Nanobody mutants against an archaeal MIP18 family-like domain-containing protein

The target, a MIP18 family-like domain-containing protein from Archaea: MITKKDVVEALSQCKDPELDADIVNLGLIYGINVAEPGDVKITLTMTSAMCPVTSLILADAQLRLESIPNIGKVELELVWDPMWSPDMMSDEIKYRT

The starting binder, a nanobody (VHH) of 122 residues: EVQVVESGGGLVQPGGSLRLSCAASGFTSNDIVPVMGWYRQAPGNQHERVAIINIIGWTNYPDSVKGRFTISRDNAKNTGYLQMNSLKSEDTAVYYCATLLLSAGGIHRMYWGQGTQVTVSS

Folding the sequences together gives this model.
Amino acid sequence: MITKKDVVEALSQCKDPELDADIVNLGLIYGINVAEPGDVKITLTMTSAMCPVTSLILADAQLRLESIPNIGKVELELVWDPMWSPDMMSDEIKYRT
Amino acid sequence: EVQVVESGGGLVQPGGSLRLSCAASGFTSNDIVPVMGWYRQAPGNQHERVAIINIIGWTNYPDSVKGRFTISRDNAKNTGYLQMNSLKSEDTAVYYCATLLLSAGGIHRMYWGQGTQVTVSS
């Protein structure tokens, strides 16, 4: 059974190489939905729409999520509202369901 | 139904070259492919990113292959290529094409090929 904890652990391995911090601590994850039988949908943003590493981060996040044992479909929804700001960089960012 | 098919793997001597191809199909006219990439997995190792290229041509490579491997894509055909030069025994792995699809609904989803074996051995 896939849990939000499993998802958060996988996403915490995905780092922004320019900021040397994982995408969870950067505050890029806006929502995590886990549905039976193990389908995962992530709502996330990036530090900038013009960031050249966006492609790298999306691909890395997808790979790490798909490596979770018994994972189902993995979908990432890239959103720009609310726009990310540096104030979101902390462990205080809350995940939605 | 989206399909991703690799080709071009095989056995090659050290110092040799191979060109891998990746054909992606089954998209609707409103789908775009913002990222295509190549990943590899050797026995006992996790998947390693080998190369990615986005729709505007930005590329990224790990140091292990930089200067030896070149990714390219043909956006009109949704086809990607990996030119592998100066191959080493350490490059022996199953190589997977990965295609990140952006659907009209704003959802990104990755599709993987079946993998193609590359073996570098004297």
């Amino acid at each position: 059974m896939i849990t939000k904890k499993d998802v958060v652990e996988a996403l915490s391995q995905c780092k922004d190489p320019e900021l040397d911090a994982d995408i969870v601590n950067l505050g890029l994850i806006y929502g995590i939905n886990v549905a039976e039988p193990g389908d995962v949908k992530i709502t996330l943003t990036m530090t900038s729409a013009m960031c050249p590493v966006t492609s790298l981060i999306l691909a890395d996040a997808q790979l790490r999520l798909e490596s979770i044992p018994n994972i189902g479909k993995v979908e990432l929804e890239l959103v720009w509202d609310p726009m990310w700001s540096p104030d979101m960089m902390s462990d205080e960012i809350k995940y939605r369901t | 139904e989206v399909q991703v098919v690799e080709s071009g793997g095989g056995l090659v001597q050290p110092g040799g070259s191979l060109r891998l191809s990746c054909a992606a199909s089954g998209f609707t006219s409103n789908d775009i492919v913002p990222v295509m990439g190549w990943y590899r997995q050797a026995p006992g190792n996790q998947h390693e990113r080998v190369a990615i290229i986005n729709i505007i041509g930005w590329t990224n490579y790990p140091d292990s292959v930089k200067g030896r491997f070149t990714i390219s894509r043909d956006n009109a055909k949704n086809t990607g290529y990996l030119q592998m030069n100066s191959l080493k025994s350490e490059d022996t792995a199953v190589y997977y094409c990965a295609t990140l699809l952006l659907s009209a609904g704003g959802i990104h989803r990755m599709y993987w090929g079946q993998g193609t074996q590359v073996t570098v051995s004297s």

The site on the target includes a loop bearing Pro52 and Val53, and a helical surface made of Ser55, Leu56, Leu58, Ala59, Gln62, Leu63, Glu66 and Ser67. It continues through Lys73, in another loop, to the strand residues Val74 to Leu78 and Lys41. Both chains are numbered sequentially, so binder positions follow no antibody numbering scheme.

Every structure and binding outcome here comes from computation, and none from measurement. Each mutant is compared with the parent sequence, meaning the best design so far. At first this is the starting binder, which cannot be placed on the target with confidence.

1. What is the expected binding outcome of Trp58Lys, in the binder's CDR2? Prediction: Probably diminished binding. Neither the parent sequence nor the mutant has a reliable pose, so their contacts cannot be compared. The change trades a broad aromatic ring for a flexible, positively charged chain, which may cover nonpolar target surface less well.

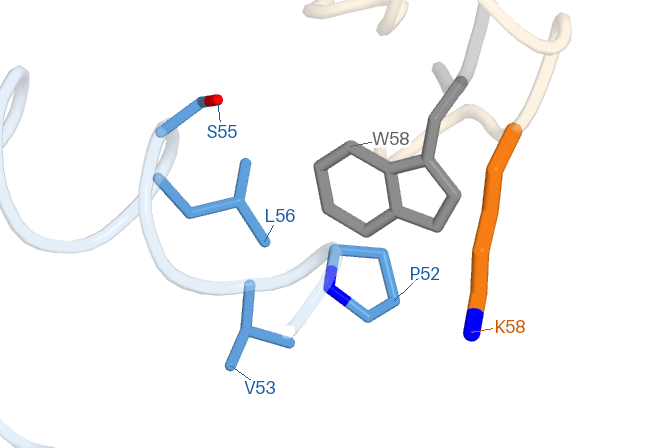
Binder change Trp58Lys, with the old side chain in gray, the new one in orange, and target Pro52, Val53, Ser55 and Leu56 in blue. Only one of the repeated predictions is pictured each time, with dashes for its possible hydrogen bonds; the text counts only contacts that most of the models share.

2. How does Gly106Asp, in CDR3, alter the interaction between the binder and the target? Prediction: The interaction is diminished. There are no dependable contacts to explain this. Glycine allows backbone shapes that other residues resist, so aspartate may strain the loop, or its charge may be unwelcome.

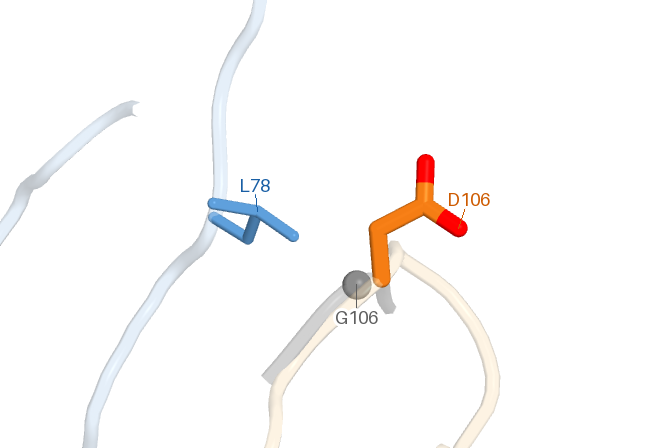
Binder change Gly106Asp, shown with target Leu78.

3. Is Gly106Glu, at the same CDR3 position, bad news for binding? Prediction: Yes, it is bad news. Glutamate carries its negative charge one carbon farther out than aspartate does, and it also falls short of glycine. With the pose still uncertain, the effects of charge and size cannot be separated.

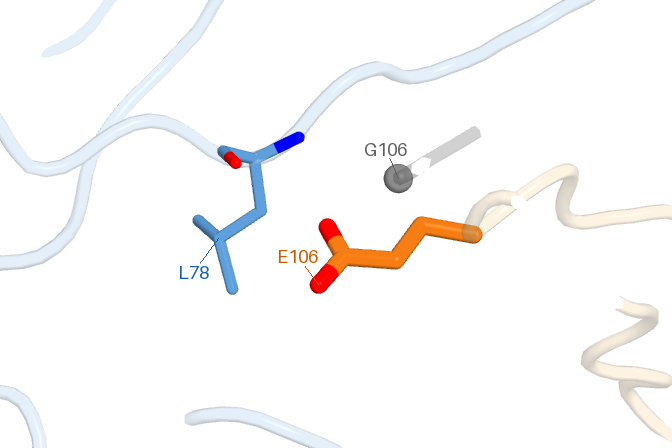
Binder change Gly106Glu, shown with target Leu78.

4. Could you say whether Arg109Ser, in CDR3, is a favorable change for binding the target? Prediction: About neutral, neither favorable nor harmful. Both versions lack a trustworthy placement. Since a small polar residue does about as well as a long cationic one, the arginine side chain probably brings little net benefit in this background. The parent sequence keeps Arg109.

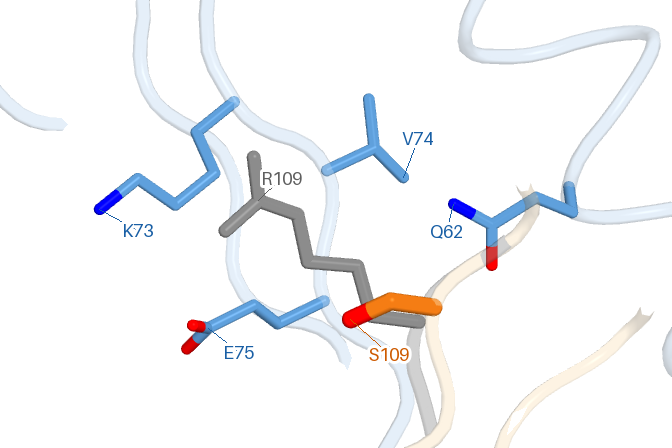
Binder change Arg109Ser, shown with target Gln62, Lys73, Val74 and Glu75.

5. Is binding to the target worse or better with Met110Leu, in CDR3? Prediction: Worse. Both residues are hydrophobic, but leucine is branched and shorter, while methionine is slender and flexible. Shape may therefore matter here, although the models are too uncertain to show how.

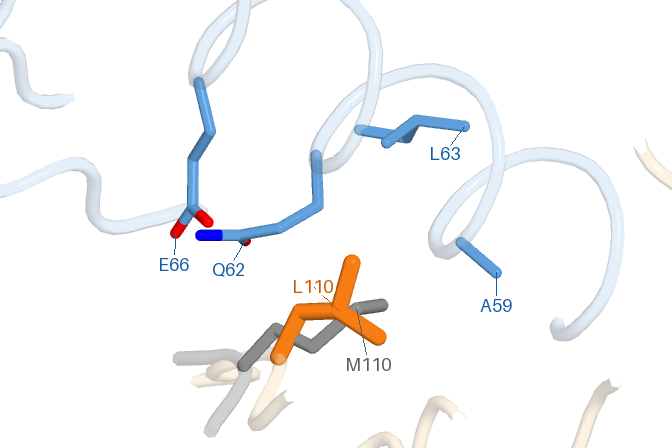
Binder change Met110Leu, shown with target Ala59, Gln62, Leu63 and Glu66.

6. What binding outcome is expected from Trp58Asp, in CDR2? Prediction: Probably diminished binding. The pose remains unresolved. A negative charge has now lost to tryptophan just as a positive one has, which points to removal of the large nonpolar ring as the shared cost.

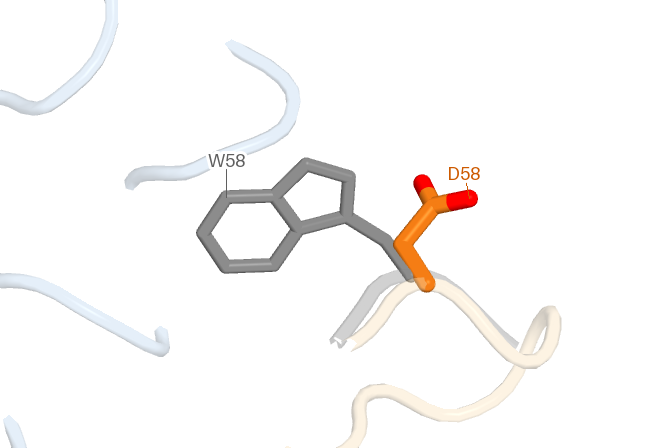
Binder change Trp58Asp, with the old binder laid onto the new pose and no target residue near enough to draw.

7. How does Asn54Gln, in CDR2, affect the interaction with the target? Prediction: The interaction is diminished. The amide group is kept but sits one carbon farther from the backbone. Hydrogen bonds depend closely on distance and angle, so the extra reach may misplace it, though no reliable contacts confirm this.

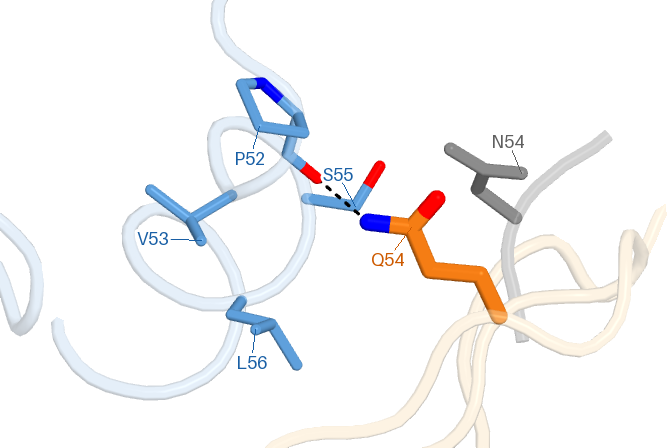
Binder change Asn54Gln, shown with target Pro52, Val53, Ser55 and Leu56.

8. May I ask whether Gly106Ala, in CDR3, is bad news for binding? Prediction: Yes, it is. Alanine adds only a methyl group, so charge alone cannot account for all the losses at this position. In the absence of a settled pose, the simplest inference is that the loop needs glycine's flexibility or its lack of bulk.

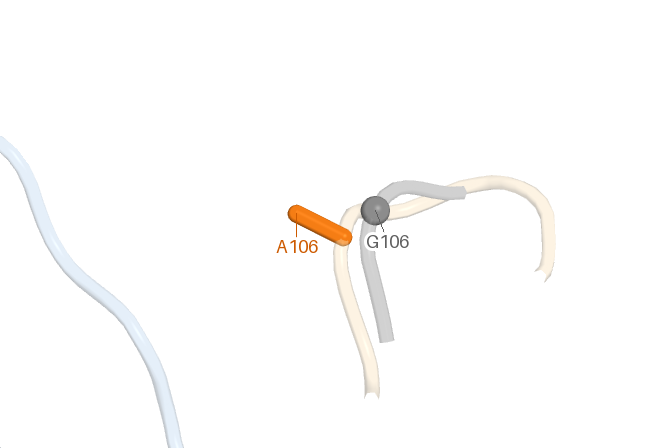
Binder change Gly106Ala, with the old binder laid onto the new pose and no target residue within drawing range.

9. Is Val35Leu, in CDR1, a favorable change for binding the target? Prediction: No, it is unfavorable. Leucine keeps the nonpolar character but adds a carbon and moves the branch point outward. The position may suit a compact side chain, an idea that rests on chemistry because neither complex is well defined.

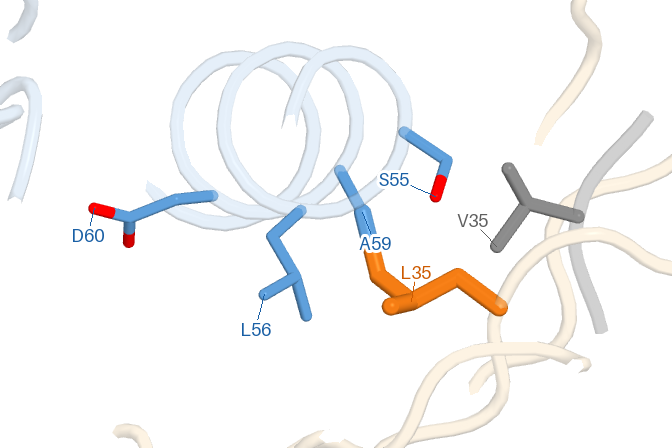
Binder change Val35Leu, shown with target Ser55, Leu56, Ala59 and Asp60.

10. Is binding worse or better with Ile107Glu, in CDR3? Prediction: Worse. A hydrophobic side chain becomes an acidic one. Lost packing could be responsible, as could repulsion from target Glu75 and Glu77, but the binder's placement is too doubtful to tell.

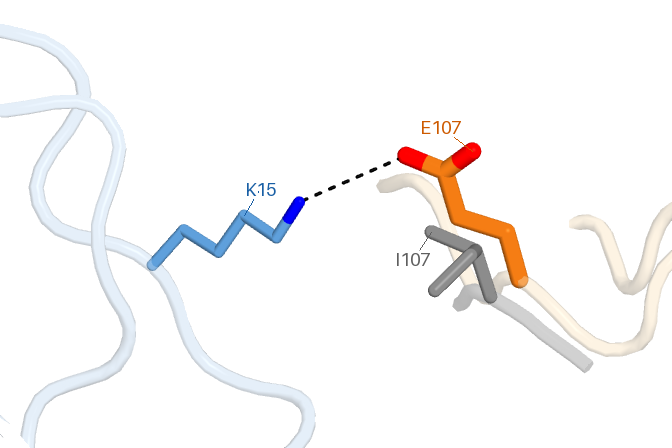
Binder change Ile107Glu, shown with target Lys15 and with the old binder laid onto the new pose.

11. What is the expected binding outcome of Ile52Tyr, in CDR2? Prediction: Probably diminished binding. No firm contacts are available for either version. Tyrosine is longer and flatter than isoleucine and ends in a polar hydroxyl, so it may fit poorly where a smaller aliphatic group serves.

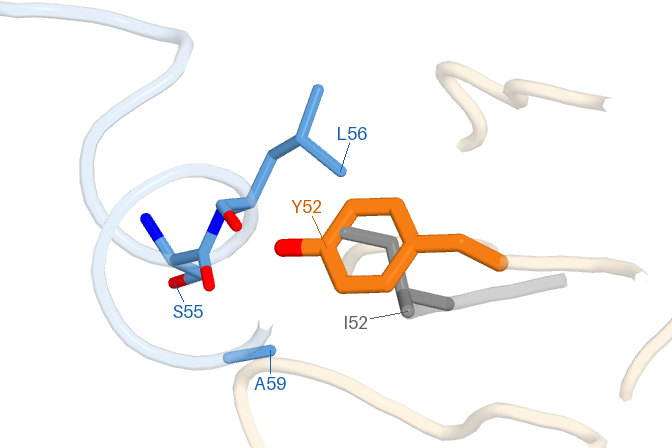
Binder change Ile52Tyr, shown with target Ser55, Leu56 and Ala59.

12. How does Met110Arg, in CDR3, alter the interaction between binder and target? Prediction: The interaction is diminished. Arginine is long and flexible like methionine, but its charged tip is costly to remove from water. That is a plausible cause, which the uncertain poses cannot verify.

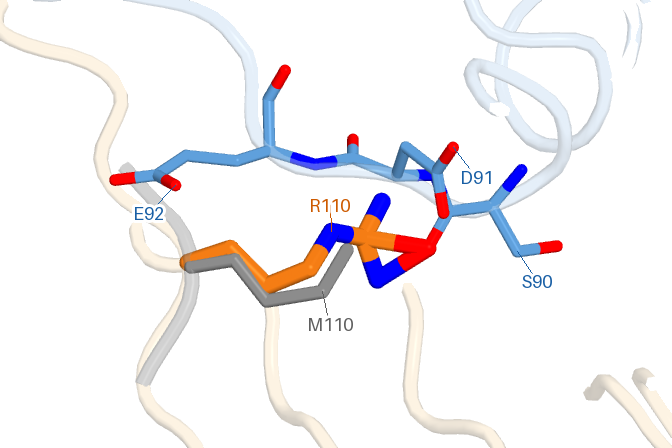
Binder change Met110Arg, shown with target Ser90, Asp91 and Glu92 and with the old binder laid onto the new pose.

13. Is Met110Ile, at the same position, bad news for binding? Prediction: Yes, it is bad news. The complex again has no dependable geometry. With leucine, arginine and isoleucine all ranking below methionine, the position appears to favor a side chain that is both nonpolar and unbranched.

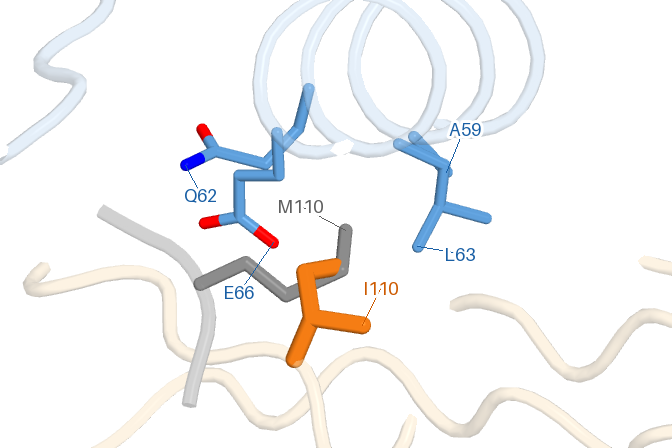
Binder change Met110Ile, shown with target Ala59, Gln62, Leu63 and Glu66.

14. Could you say whether Trp58Ser, in CDR2, is favorable for binding? Prediction: No, it is unfavorable. Serine is small and uncharged, yet it loses as lysine and aspartate do. Even without reliable contacts, the pattern suggests that tryptophan's large hydrophobic surface is what matters.

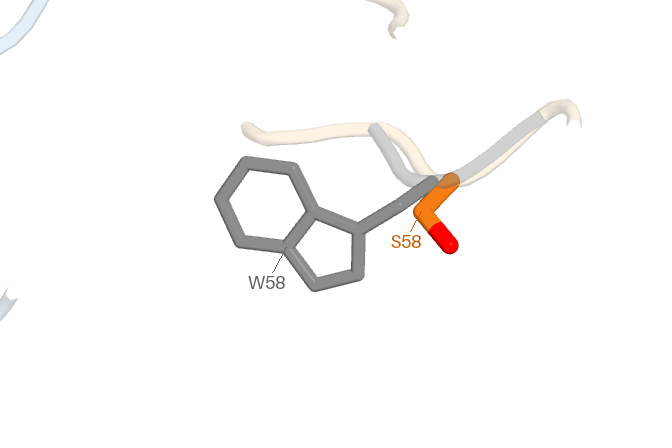
Binder change Trp58Ser, with the old binder laid onto the new pose and no target residue close enough to appear.

15. Is binding to the target worse or better with His108Arg, in CDR3? Prediction: Worse. A compact aromatic ring gives way to a long, positively charged chain. Either the new shape or the charge may be at fault, and neither pose is secure enough to decide. The starting binder is still the parent sequence.

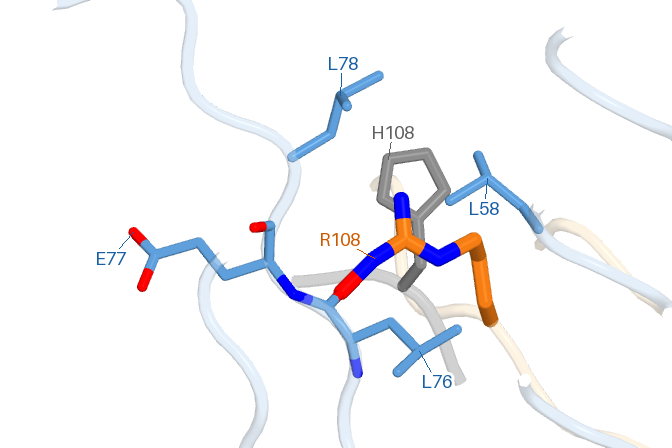
Binder change His108Arg, shown with target Leu58, Leu76, Glu77 and Leu78.

16. What binding outcome is expected from His108Tyr, at the same position? Prediction: Probably greatly improved binding. With histidine the binder has no reliable placement, whereas Tyr108 rests against target Leu58 and Leu76 and forms a backbone-to-backbone hydrogen bond with Leu76. The larger, uncharged ring probably suits these leucines better than histidine or arginine does, and may hold the CDR3 backbone against the target strand. This mutant becomes the parent sequence.

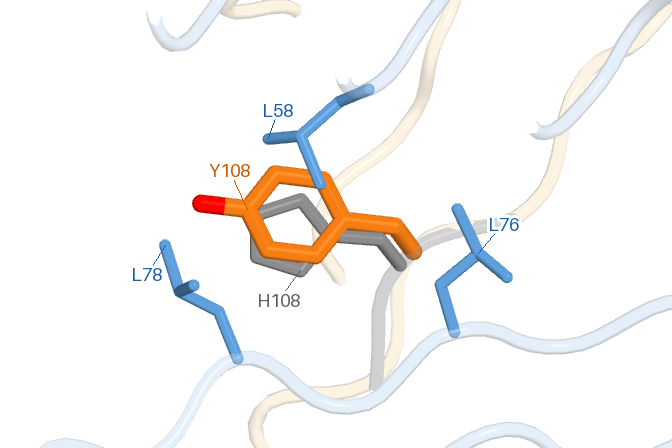
Binder change His108Tyr, shown with target Leu58, Leu76 and Leu78.

17. How does Asn30Gly, in CDR1, alter the interaction with the target? Prediction: The interaction is enhanced. Neither asparagine nor glycine makes lasting contact with the target, so direct contacts do not explain the gain. Elsewhere, binder Trp58 now lies against target Pro52, and the backbone of binder Tyr108 gains a hydrogen bond to target Gln62. Glycine may let CDR1 relax and so help the other loops settle. Asn30Gly joins His108Tyr in the parent sequence.

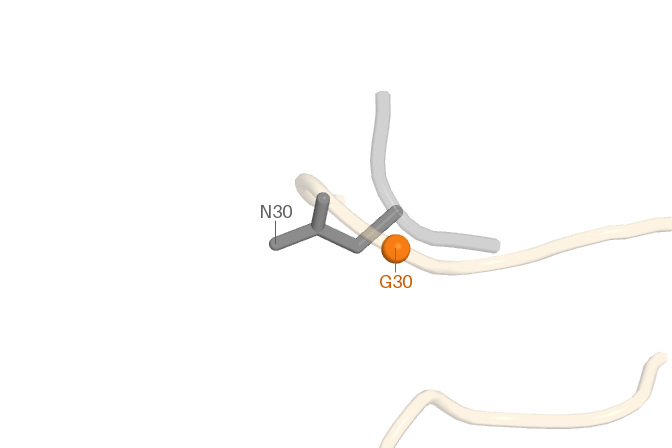
Binder change Asn30Gly, with no target residue near enough to draw.

18. May I ask whether Pro34Asp, in CDR1, is bad news for binding? Prediction: No, it is very good news. Proline has no consistent contact with the target, while Asp34 forms a hydrogen bond to target Ser55. Next door, binder Val35 gains packing against target Leu56 and Ala59, and in CDR2, Asn54 gains a hydrogen bond to the backbone of target Pro52. In exchange, binder Trp58 leaves target Leu56, and the bond from the Tyr108 backbone to target Gln62 disappears. The large gain may come from the new polar partner for Ser55, from lifting proline's restraint on the backbone, or from both. Pro34Asp is carried into the parent sequence.

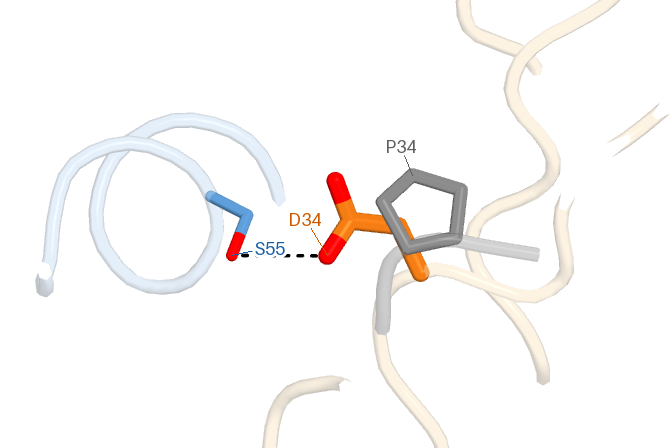
Binder change Pro34Asp, shown with target Ser55.

19. Is Ile107Met, in CDR3, a favorable change for binding the target? Prediction: About neutral. Isoleucine lies against target Glu75 and Glu77, and methionine keeps both contacts while also reaching target Lys41. Either side chain can presumably rest on the carbon stems of these charged residues, and the extra contact brings no clear advantage. The parent sequence keeps Ile107.

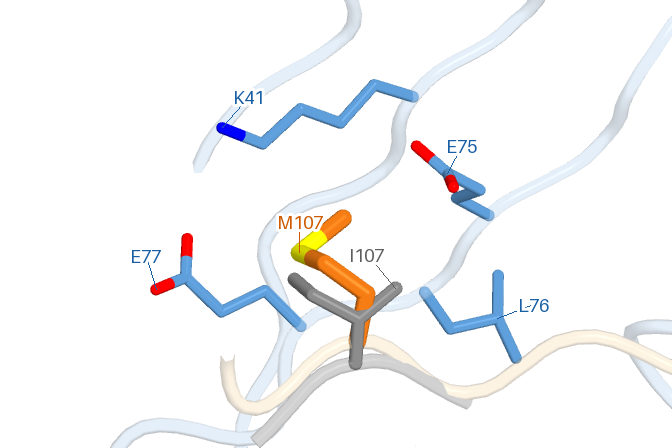
Binder change Ile107Met, shown with target Lys41, Glu75, Leu76 and Glu77.

The best design overall is Asn30Gly/Pro34Asp/His108Tyr. It is predicted to bind far better than the starting binder, and its interface is modelled with confidence.

Its sequence: EVQVVESGGGLVQPGGSLRLSCAASGFTSGDIVDVMGWYRQAPGNQHERVAIINIIGWTNYPDSVKGRFTISRDNAKNTGYLQMNSLKSEDTAVYYCATLLLSAGGIYRMYWGQGTQVTVSS

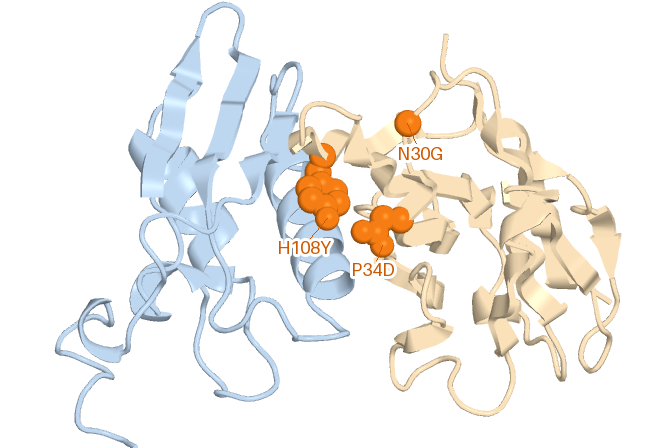
The whole final complex, with the target in pale blue, the binder in pale orange, and the side chains that differ from the start as orange spheres.

What does this target want from a binder? Along the target strand, the predictions favor tyrosine at binder position 108, where it nestles among target Leu58, Leu76 and Leu78 and pairs its backbone with Leu76. Beside it, position 107 accepts either isoleucine or methionine over target Glu75 and Glu77. Binder Arg109 touches target Lys73 but also brings two positive charges together, a trade-off that may explain why serine does about as well in the starting background.

Around target Ser55, the predictions favor short hydrogen-bonding side chains. Binder Asp34 and Asn54 both bond to that serine, and Asn54 also reaches the backbone of target Pro52. Nonpolar residues surround them: binder Val35 meets target Ser55, Leu56 and Ala59, binder Ile52 meets Leu56, and binder Ile56 and Trp58 cover Pro52, with the tryptophan extending to Val53. Away from the contact surface, glycine is preferred to asparagine at binder position 30.

Farther along the helix, binder Leu100 and Met110 lie over target Ala59 and Gln62, with the flexible methionine preferred to every replacement tried. The binder's framework residues Tyr39 and Trp112 cover target Leu63, and Trp112 forms a hydrogen bond to Glu66. No mutant tests binder positions 39, 56, 100 or 112, so their roles rest on the modelled structure alone.

The predictions disfavor charged or small polar residues at binder position 58, added side chains at 106, branching or positive charge at 110, glutamate at 107, arginine at 108, and the larger replacements tried at 35, 52 and 54. These cautions all come from the starting background, where the pose is uncertain, so the structural reasons for them remain inferences.